# Mutating a minibinder against a bacterial TIGR00725 family protein

The target is a bacterial TIGR00725 family protein, possibly a single domain of it: MMKKLIGVIGGRDATPELEEIAYQVGRLIAKNSYGLVCGGRGGIMEAAARGCAEQGGLTVGILLGEDTSEANPYIQVAIPTGLGIARNLLVVRAAEGLIAIDGKFGTLSEIAFALQLEKPLVGIYTWDVEPTMPTAQSAEEAMQKLLSMIA

The starting design is a 70-residue minibinder: SEEEEEIEFFKKNHKKMLKIIKNAFKKSKGRKKGVTEEEREKFIKFWEDEFPEKLEKIFKLSDIIKEILQ

The predicted pose of the binder on its target:
């Protein structure tokens, strides 16, 4: 079982175009021998988990509630926390690096945690938090940048 | 203890995280239009008032997650 994880953070209500990018990110995570960690819900999280799982990668969901009922179908290891959105810190701590795609306030908090913890992070069409935060416009560009930062 | 040091680190840097979030709201671009002032204030209030109380549970769960993924 792979112990190194890349986090995918993003919202439940993304466009099909952004969900396709998330799906390709998930595929690339698995192809590069990482597992995926996310909040385990729908939208960006589900698309990335599907891409990773279809490529044989490990998928980990760190969930808001006390049980696993909200986990999307592509989460293999579902971890309930009962912490609500505060669980976002756990997603960031579990990851070697993260890719943020679109998203709202939950995603913003994870970006802030990643920056505070100095975790490698690349954004795709997401919050403009600071000038030095790396960005990308495709799954391939994002993965290439992220992996160079993890090294 | 190491856990107590991490909790203190996050308590001390909690305001820095909030500053990052507030600056991001100021810098929002057209793709993020529709975020209301009320939604921003509710989000900030959660991270100011409720989040610090959850830190002990967060760090305990972080250890458990590490064990699960070994």
């Amino acid at each position: 079982m792979m112990k190194k994880l890349i986090g995918v953070i993003g919202g439940r209500d993304a466009t099909p175009e952004l969900e396709e990018i998330a799906y390709q990110v998930g595929r690339l995570i698995a192809k590069n021998s990482y597992g995926l960690v996310c909040g385990g819900r729908g939208g960006i999280m589900e698309a990335a988990a599907r891409g990773c799982a279809e490529q044989g990668g490990l998928t980990v969901g760190i969930l808001l509630g006390e049980d696993t009922s909200e986990a999307n179908p592509y989460i293999q290891v579902a971890i309930p926390t009962g912490l609500g959105i505060a669980r976002n810190l756990l997603v960031v701590r579990a990851a070697e690096g993260l890719i943020a795609i679109d998203g709202k306030f939950g995603t913003l908090s994870e970006i802030a945690f990643a920056l505070q913890l100095e975790k490698p992070l690349v954004g795709i069409y997401t919050w403009d938090v600071e000038p030095t935060m790396p960005t990308a416009q495709s799954a391939e560009e994002a993965m290439q940048k992220l992996l160079s930062m993890i090294a | 203890s190491e856990e107590e040091e991490e909790i203190e680190f996050f308590k001390k840097n909690h305001k820095k995280m909030l500053k990052i979030i507030k600056n991001a709201f100021k810098k929002s671009k057209g793709r993020k239009k529709g975020v209301t002032e009320e939604e921003r204030e509710k989000f900030i209030k959660f991270w100011e008032d409720e989040f610090p109380e959850k830190l002990e549970k967060i760090f305990k769960l972080s250890d458990i997650i590490k064990e699960i993924l070994q």

The binder lays two helices, joined by a loop, across a largely hydrophobic site. Its first helix meets target Leu108, Ala112, Phe113 and Gln116, while its second runs from target Phe105 past Ile85, Ala86, Leu89 and Leu90 to strand residues Val60, Ile62 and Ile79. The target's charged groups here include Arg93, Asp102 and Asp128.

All structures, and all verdicts on whether binding rises, falls or holds, come from computation rather than measurement. Each variant is built on the best design so far, the incumbent, and compared with it. Mutations are always in the binder.

## 1. Ile20Val + Leu69Glu

Bottom line on Ile20Val + Leu69Glu: much poorer predicted binding. Ile20, in the first helix, rests on target Ala112 and Leu115, and Leu69, at the end of the second, on target Val60. The variant cannot be placed reliably on the target. A charge against a hydrophobic strand is a plausible cause, but the two mutations are not separated here. The starting design remains the incumbent.

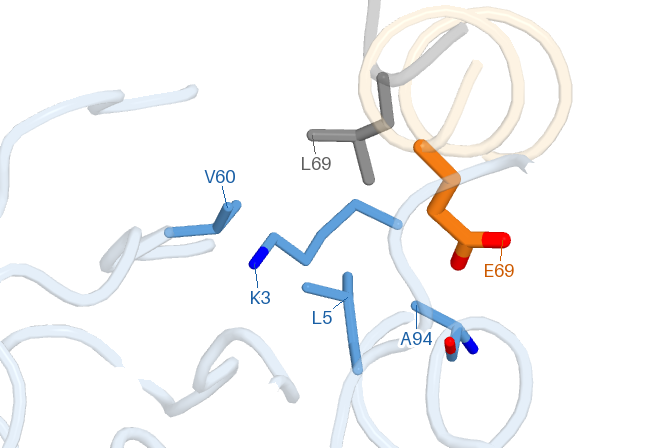
Leu69Glu near target Lys3, Leu5 and Val60, with the old side chain gray, the new one orange and target residues blue. These views use one predicted model apiece and draw its polar contacts as dashes; the discussion ignores those that don't recur across predictions.

## 2. Met17Phe + Ser28Asn

In silico, Met17Phe + Ser28Asn should raise affinity for the target. In the first helix, Phe17 keeps methionine's contacts with target Ala112 and Phe113 and also reaches Ser109. In the loop, Ser28 only grazes target Trp127, whereas Asn28 lies against it and hydrogen-bonds to the Asp128 backbone. Either could contribute, and both enter the new incumbent.

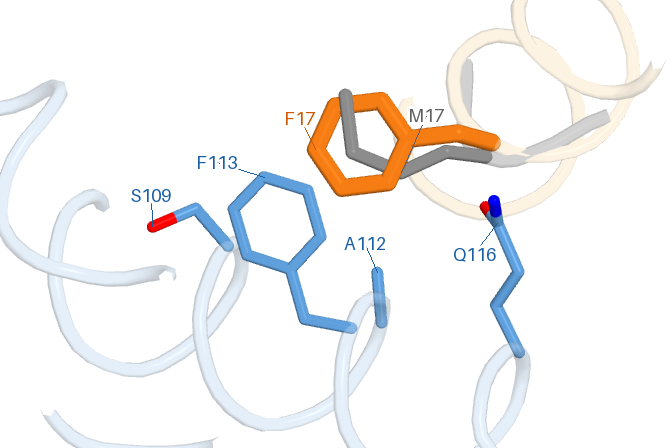
Met17Phe with target Ser109, Ala112, Phe113 and Gln116.

## 3. Phe17Leu

Incorporating Phe17Leu is predicted to reduce affinity. Leucine still meets target Ala112 and Phe113, but trades Ser109 for Gln116, and binder Ile21 loses its contact with Ala112. A broad, flat ring seems to fill this space better than a branched aliphatic chain. Phe17 stays.

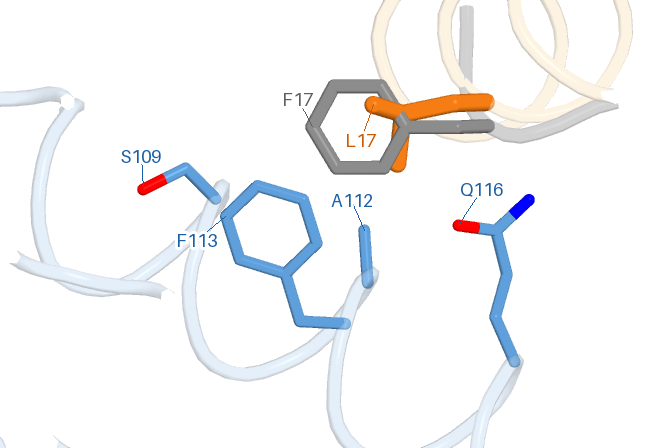
Phe17Leu beside target Ser109, Ala112, Phe113 and Gln116.

## 4. Phe46Met

For Phe46Met, the bottom line is poorer predicted binding. Phe46, in the second helix, covers target Ile85 and Ala86, while methionine reaches only Ile85. The narrower, more flexible chain probably covers this hydrophobic patch less well, and Phe46 is kept.

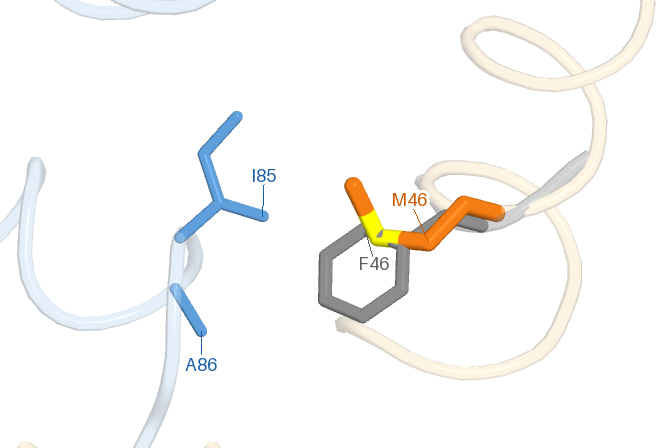
Phe46Met with target Ile85 and Ala86.

## 5. Lys27Asn + Trp47Tyr

In silico, Lys27Asn + Trp47Tyr should leave affinity about the same. Trp47, in the second helix, spans target Ile85, Ala86, Ser109 and Phe113. Tyrosine gives up the first two but adds a hydrogen bond to Ser109. At the end of the first helix, Asn27 stays against target Asp128, with the backbone hydrogen bond moving from Val129 to Asp128. Gains and losses may cancel, and neither mutation is adopted.

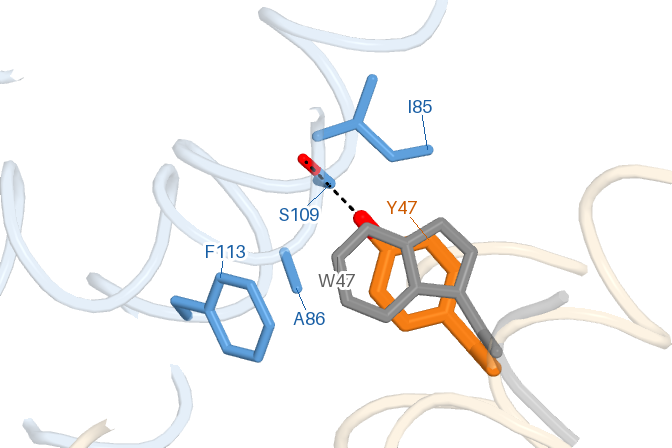
Trp47Tyr among target Ile85, Ala86, Ser109 and Phe113.

## 6. Glu39Phe + Phe43Thr

Incorporating Glu39Phe + Phe43Thr is expected to reduce affinity. Early in the second helix, Phe39 settles against target Phe105, which glutamate hardly reaches. One turn along, however, Phe43 contacts both Ile85 and Phe105, and threonine makes no lasting contact. The new ring apparently cannot replace the old one, although neither mutation is tested alone. The incumbent stands.

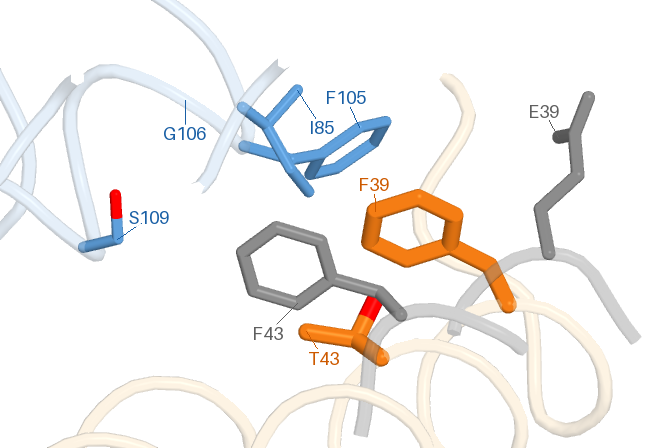
Phe43Thr and Glu39Phe near target Ile85, Phe105 and Ser109.

## 7. Ile65Glu

The verdict on Ile65Glu is much poorer predicted binding. Late in the second helix, Ile65 nestles among target Ile62, Ile79 and Leu90. With glutamate, no dependable bound arrangement emerges. Burying a carboxylate among these side chains would strip away its water without supplying a polar partner, which likely explains the result. Ile65 stays.

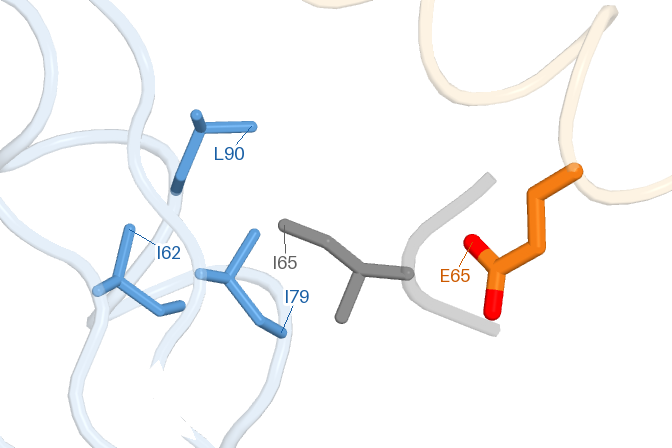
Ile65Glu, laid onto the earlier design's pose, with target Ile62, Ile79 and Leu90.

## 8. Phe51Leu

In silico, Phe51Leu should lower affinity for the target. From the middle of the second helix, Phe51 bridges target Ala86, Leu89 and Phe113. Leucine retains only Phe113, suggesting that hydrophobicity is not enough without the ring's reach. The mutation is dropped.

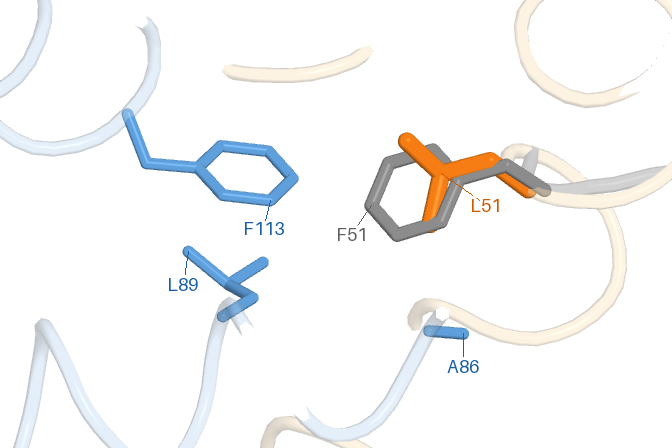
Phe51Leu facing target Ala86, Leu89 and Phe113.

## 9. Ser62Asp

Incorporating Ser62Asp is predicted to boost affinity. Ser62, in the second helix, hydrogen-bonds to target Arg93. Aspartate turns this into a salt bridge and also fits against Leu90 and Arg93. Unlike glutamate at position 65, this acid has a positive partner, which probably repays the cost of bringing it into the interface. Asp62 joins the incumbent.

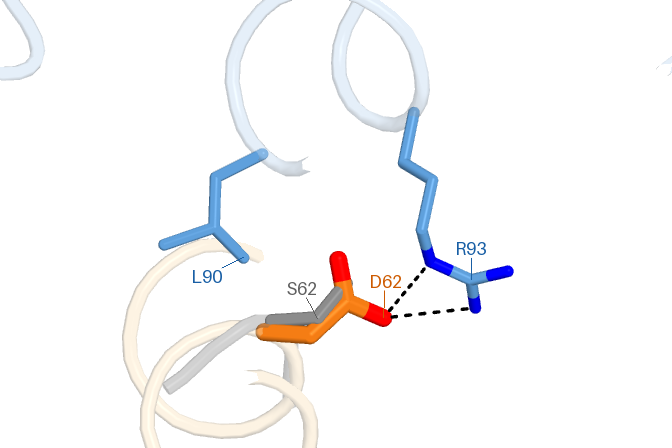
Ser62Asp with target Leu90 and Arg93.

## 10. Asn13Lys

Bottom line on Asn13Lys: predicted binding is essentially unaffected. Asn13, in the first helix, just brushes target Gln116, and the longer lysine lies against it. The new charge forms no salt bridge, and the added contact seems to count for little. Asn13 is retained.

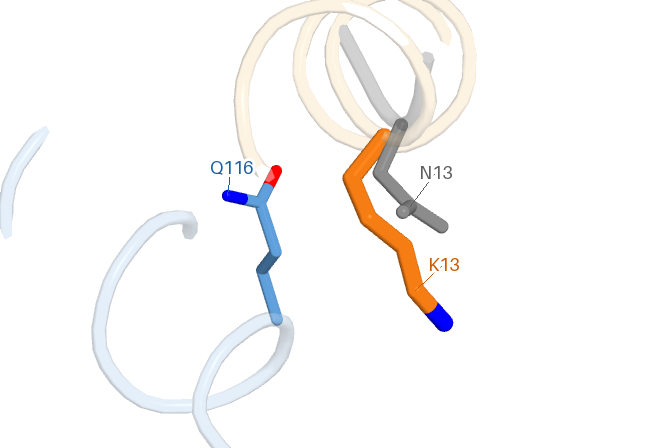
Asn13Lys next to target Gln116.

## 11. Phe59Ala + Leu69Phe

In silico, Phe59Ala + Leu69Phe should weaken binding. Phe59, in the second helix, leans on target Arg93, a contact alanine cannot sustain. Leu69 in this incumbent touches target Leu5 and shares a backbone hydrogen bond with Lys3; phenylalanine keeps Leu5 and adds Val60 but loses that bond. Binder Arg31 also lets go of target Asp102 and Trp127. The cost cannot be assigned to either mutation, and both are discarded.

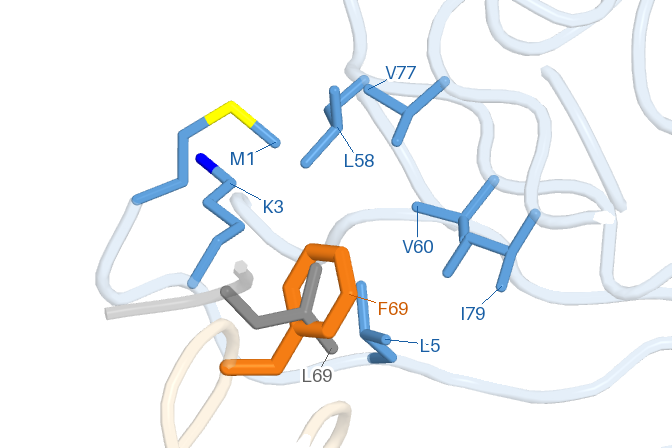
Leu69Phe near target Lys3, Leu5, Val60 and Ile79.

## 12. Trp47Arg

Incorporating Trp47Arg is expected to reduce affinity sharply. Where tryptophan lies across target Ile85, Ala86, Ser109 and Phe113, arginine only skims Phe113. Since tyrosine is tolerated here, at least alongside Lys27Asn, this mostly nonpolar patch seems to favor a neutral aromatic ring over a flexible, charged chain. Trp47 stays.

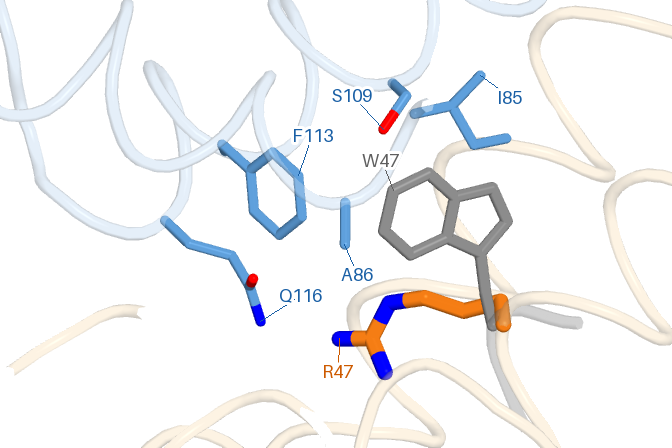
Trp47Arg with target Ile85, Ala86, Ser109 and Phe113.

## 13. Ala24Asp

Ala24Asp comes down to poorer predicted binding. Ala24, in the first helix, sits against target Leu108. Aspartate additionally touches Trp127 and Val129, but its binder neighbor Phe25 loses Leu108 and Trp127. The acid probably crowds that ring while placing a charge among nonpolar groups, so touching more of the target need not help. Ala24 is kept.

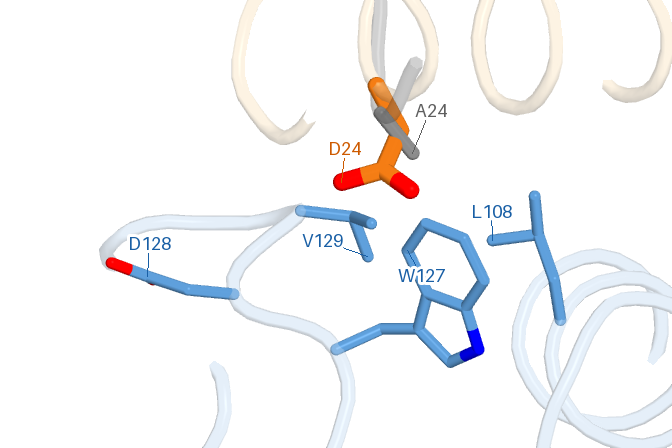
Ala24Asp among target Leu108, Trp127, Asp128 and Val129.

## 14. Phe51Ile

In silico, Phe51Ile should lower affinity greatly. Isoleucine keeps target Ala86 and Phe113 but, like leucine, misses Leu89. Farther away, binder Arg31 loses its bonds to target Asp102 and the Tyr125 backbone. The local contacts do not explain why the penalty exceeds leucine's, though isoleucine's branching near the backbone may fit this helix less well. Phe51 remains.

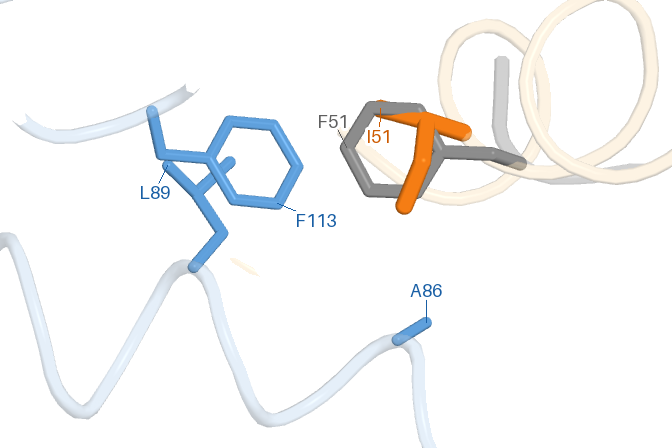
Phe51Ile facing target Ala86, Leu89 and Phe113.

## 15. Phe10His

Incorporating Phe10His is predicted to boost affinity. Phe10, in the first helix, contacts target Leu89, Phe113, Gln116 and Leu117, while histidine keeps only Leu89. Meanwhile binder Phe9 takes over Gln116 and Leu117, and binder Phe59 gains Leu89. Histidine's own contacts do not account for the gain, but its smaller ring may let those neighbors settle better. His10 enters the incumbent.

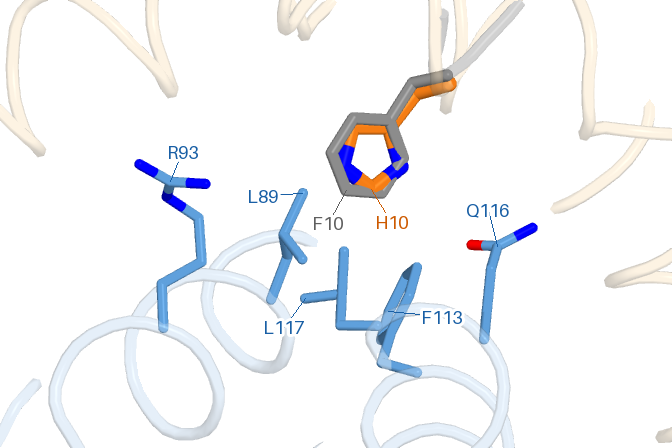
Phe10His with target Leu89, Phe113, Gln116 and Leu117.

## 16. Ile20Val

Bottom line on Ile20Val alone: predicted binding barely changes. Both side chains rest on target Ala112, so isoleucine's extra carbon seems dispensable. This points to Leu69Glu as the likelier problem in the first variant, although the background has changed since then. Ile20 stays.

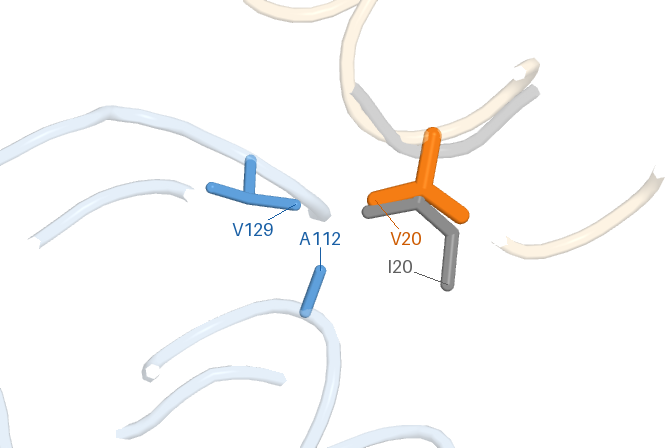
Ile20Val near target Ala112 and Val129.

## 17. Arg31Trp + Ile65Trp

In silico, Arg31Trp + Ile65Trp should lower affinity drastically. From the binder's loop, Arg31 forms a salt bridge with target Asp102, hydrogen-bonds to the Gly103 and Tyr125 backbones, and lies along Thr126 and Trp127. The variant yields no trustworthy complex. Tryptophan cannot reproduce that polar network, and at position 65 it may overfill the space among target Ile62, Ile79 and Leu90. Either could be responsible, and neither is kept.

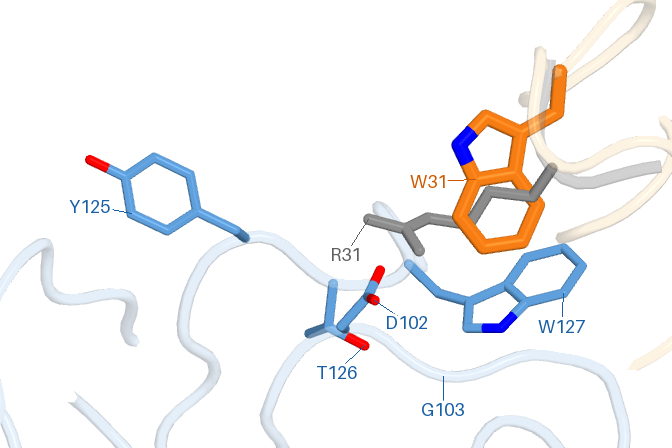
Arg31Trp with target Asp102, Gly103, Tyr125, Thr126 and Trp127.

## 18. Leu55Met

Incorporating Leu55Met is expected to reduce affinity. Leu55, in the second helix, makes only glancing contact with target Leu89, and methionine makes none that persists. Binder Phe59 also loses Leu89, and binder Phe9 loses target Gln116. Leucine may therefore matter mainly by supporting other side chains, and it is retained.

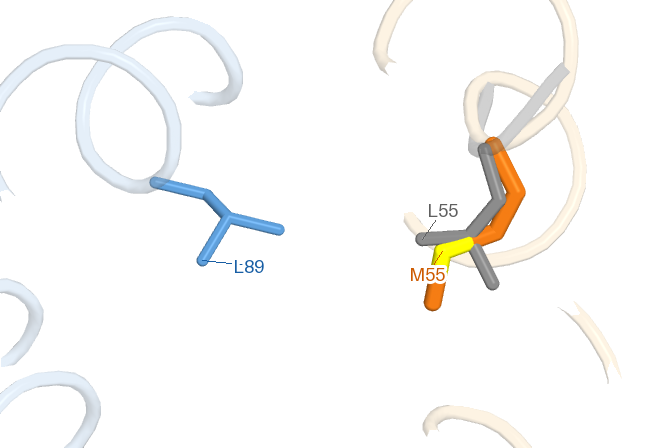
Leu55Met near target Leu89.

## The resulting design

The best design carries Phe10His + Met17Phe + Ser28Asn + Ser62Asp. It is predicted to bind far better than the starting design, and its interface is modelled with confidence.

Its sequence is: SEEEEEIEFHKKNHKKFLKIIKNAFKKNKGRKKGVTEEEREKFIKFWEDEFPEKLEKIFKLDDIIKEILQ

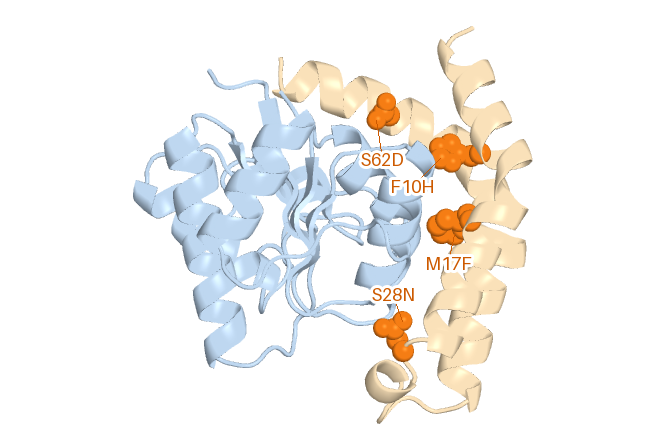
The whole final complex, with the target pale blue, the binder pale orange and side chains that differ from the start as orange spheres.

## What this target wants from a binder

The predictions favor an aromatic center over target Ile85, Ala86, Leu89 and Phe113. Binder positions 17, 46 and 51 each prefer phenylalanine to the nonaromatic replacements tried. Position 47 suits tryptophan, or perhaps tyrosine, and a paired mutation suggests keeping Phe43 against target Phe105. Bigger is not always better: position 10 prefers histidine to phenylalanine, and position 20 accepts valine.

Around this center, the models favor compact nonpolar residues: Ala24 against target Leu108, Leu55 near Leu89, Ile65 among Ile62, Ile79 and Leu90, and probably Leu69 by Val60.

Polar groups are favored where the target offers a partner. The clearest case is binder Asp62 with target Arg93. Binder Arg31 with target Asp102 and binder Asn28 with the Asp128 backbone fit the same pattern, though neither is tested alone.

The predictions argue against trimming the central rings and against unpartnered charges on hydrophobic surfaces, as at binder positions 24, 47 and 65 and probably 69.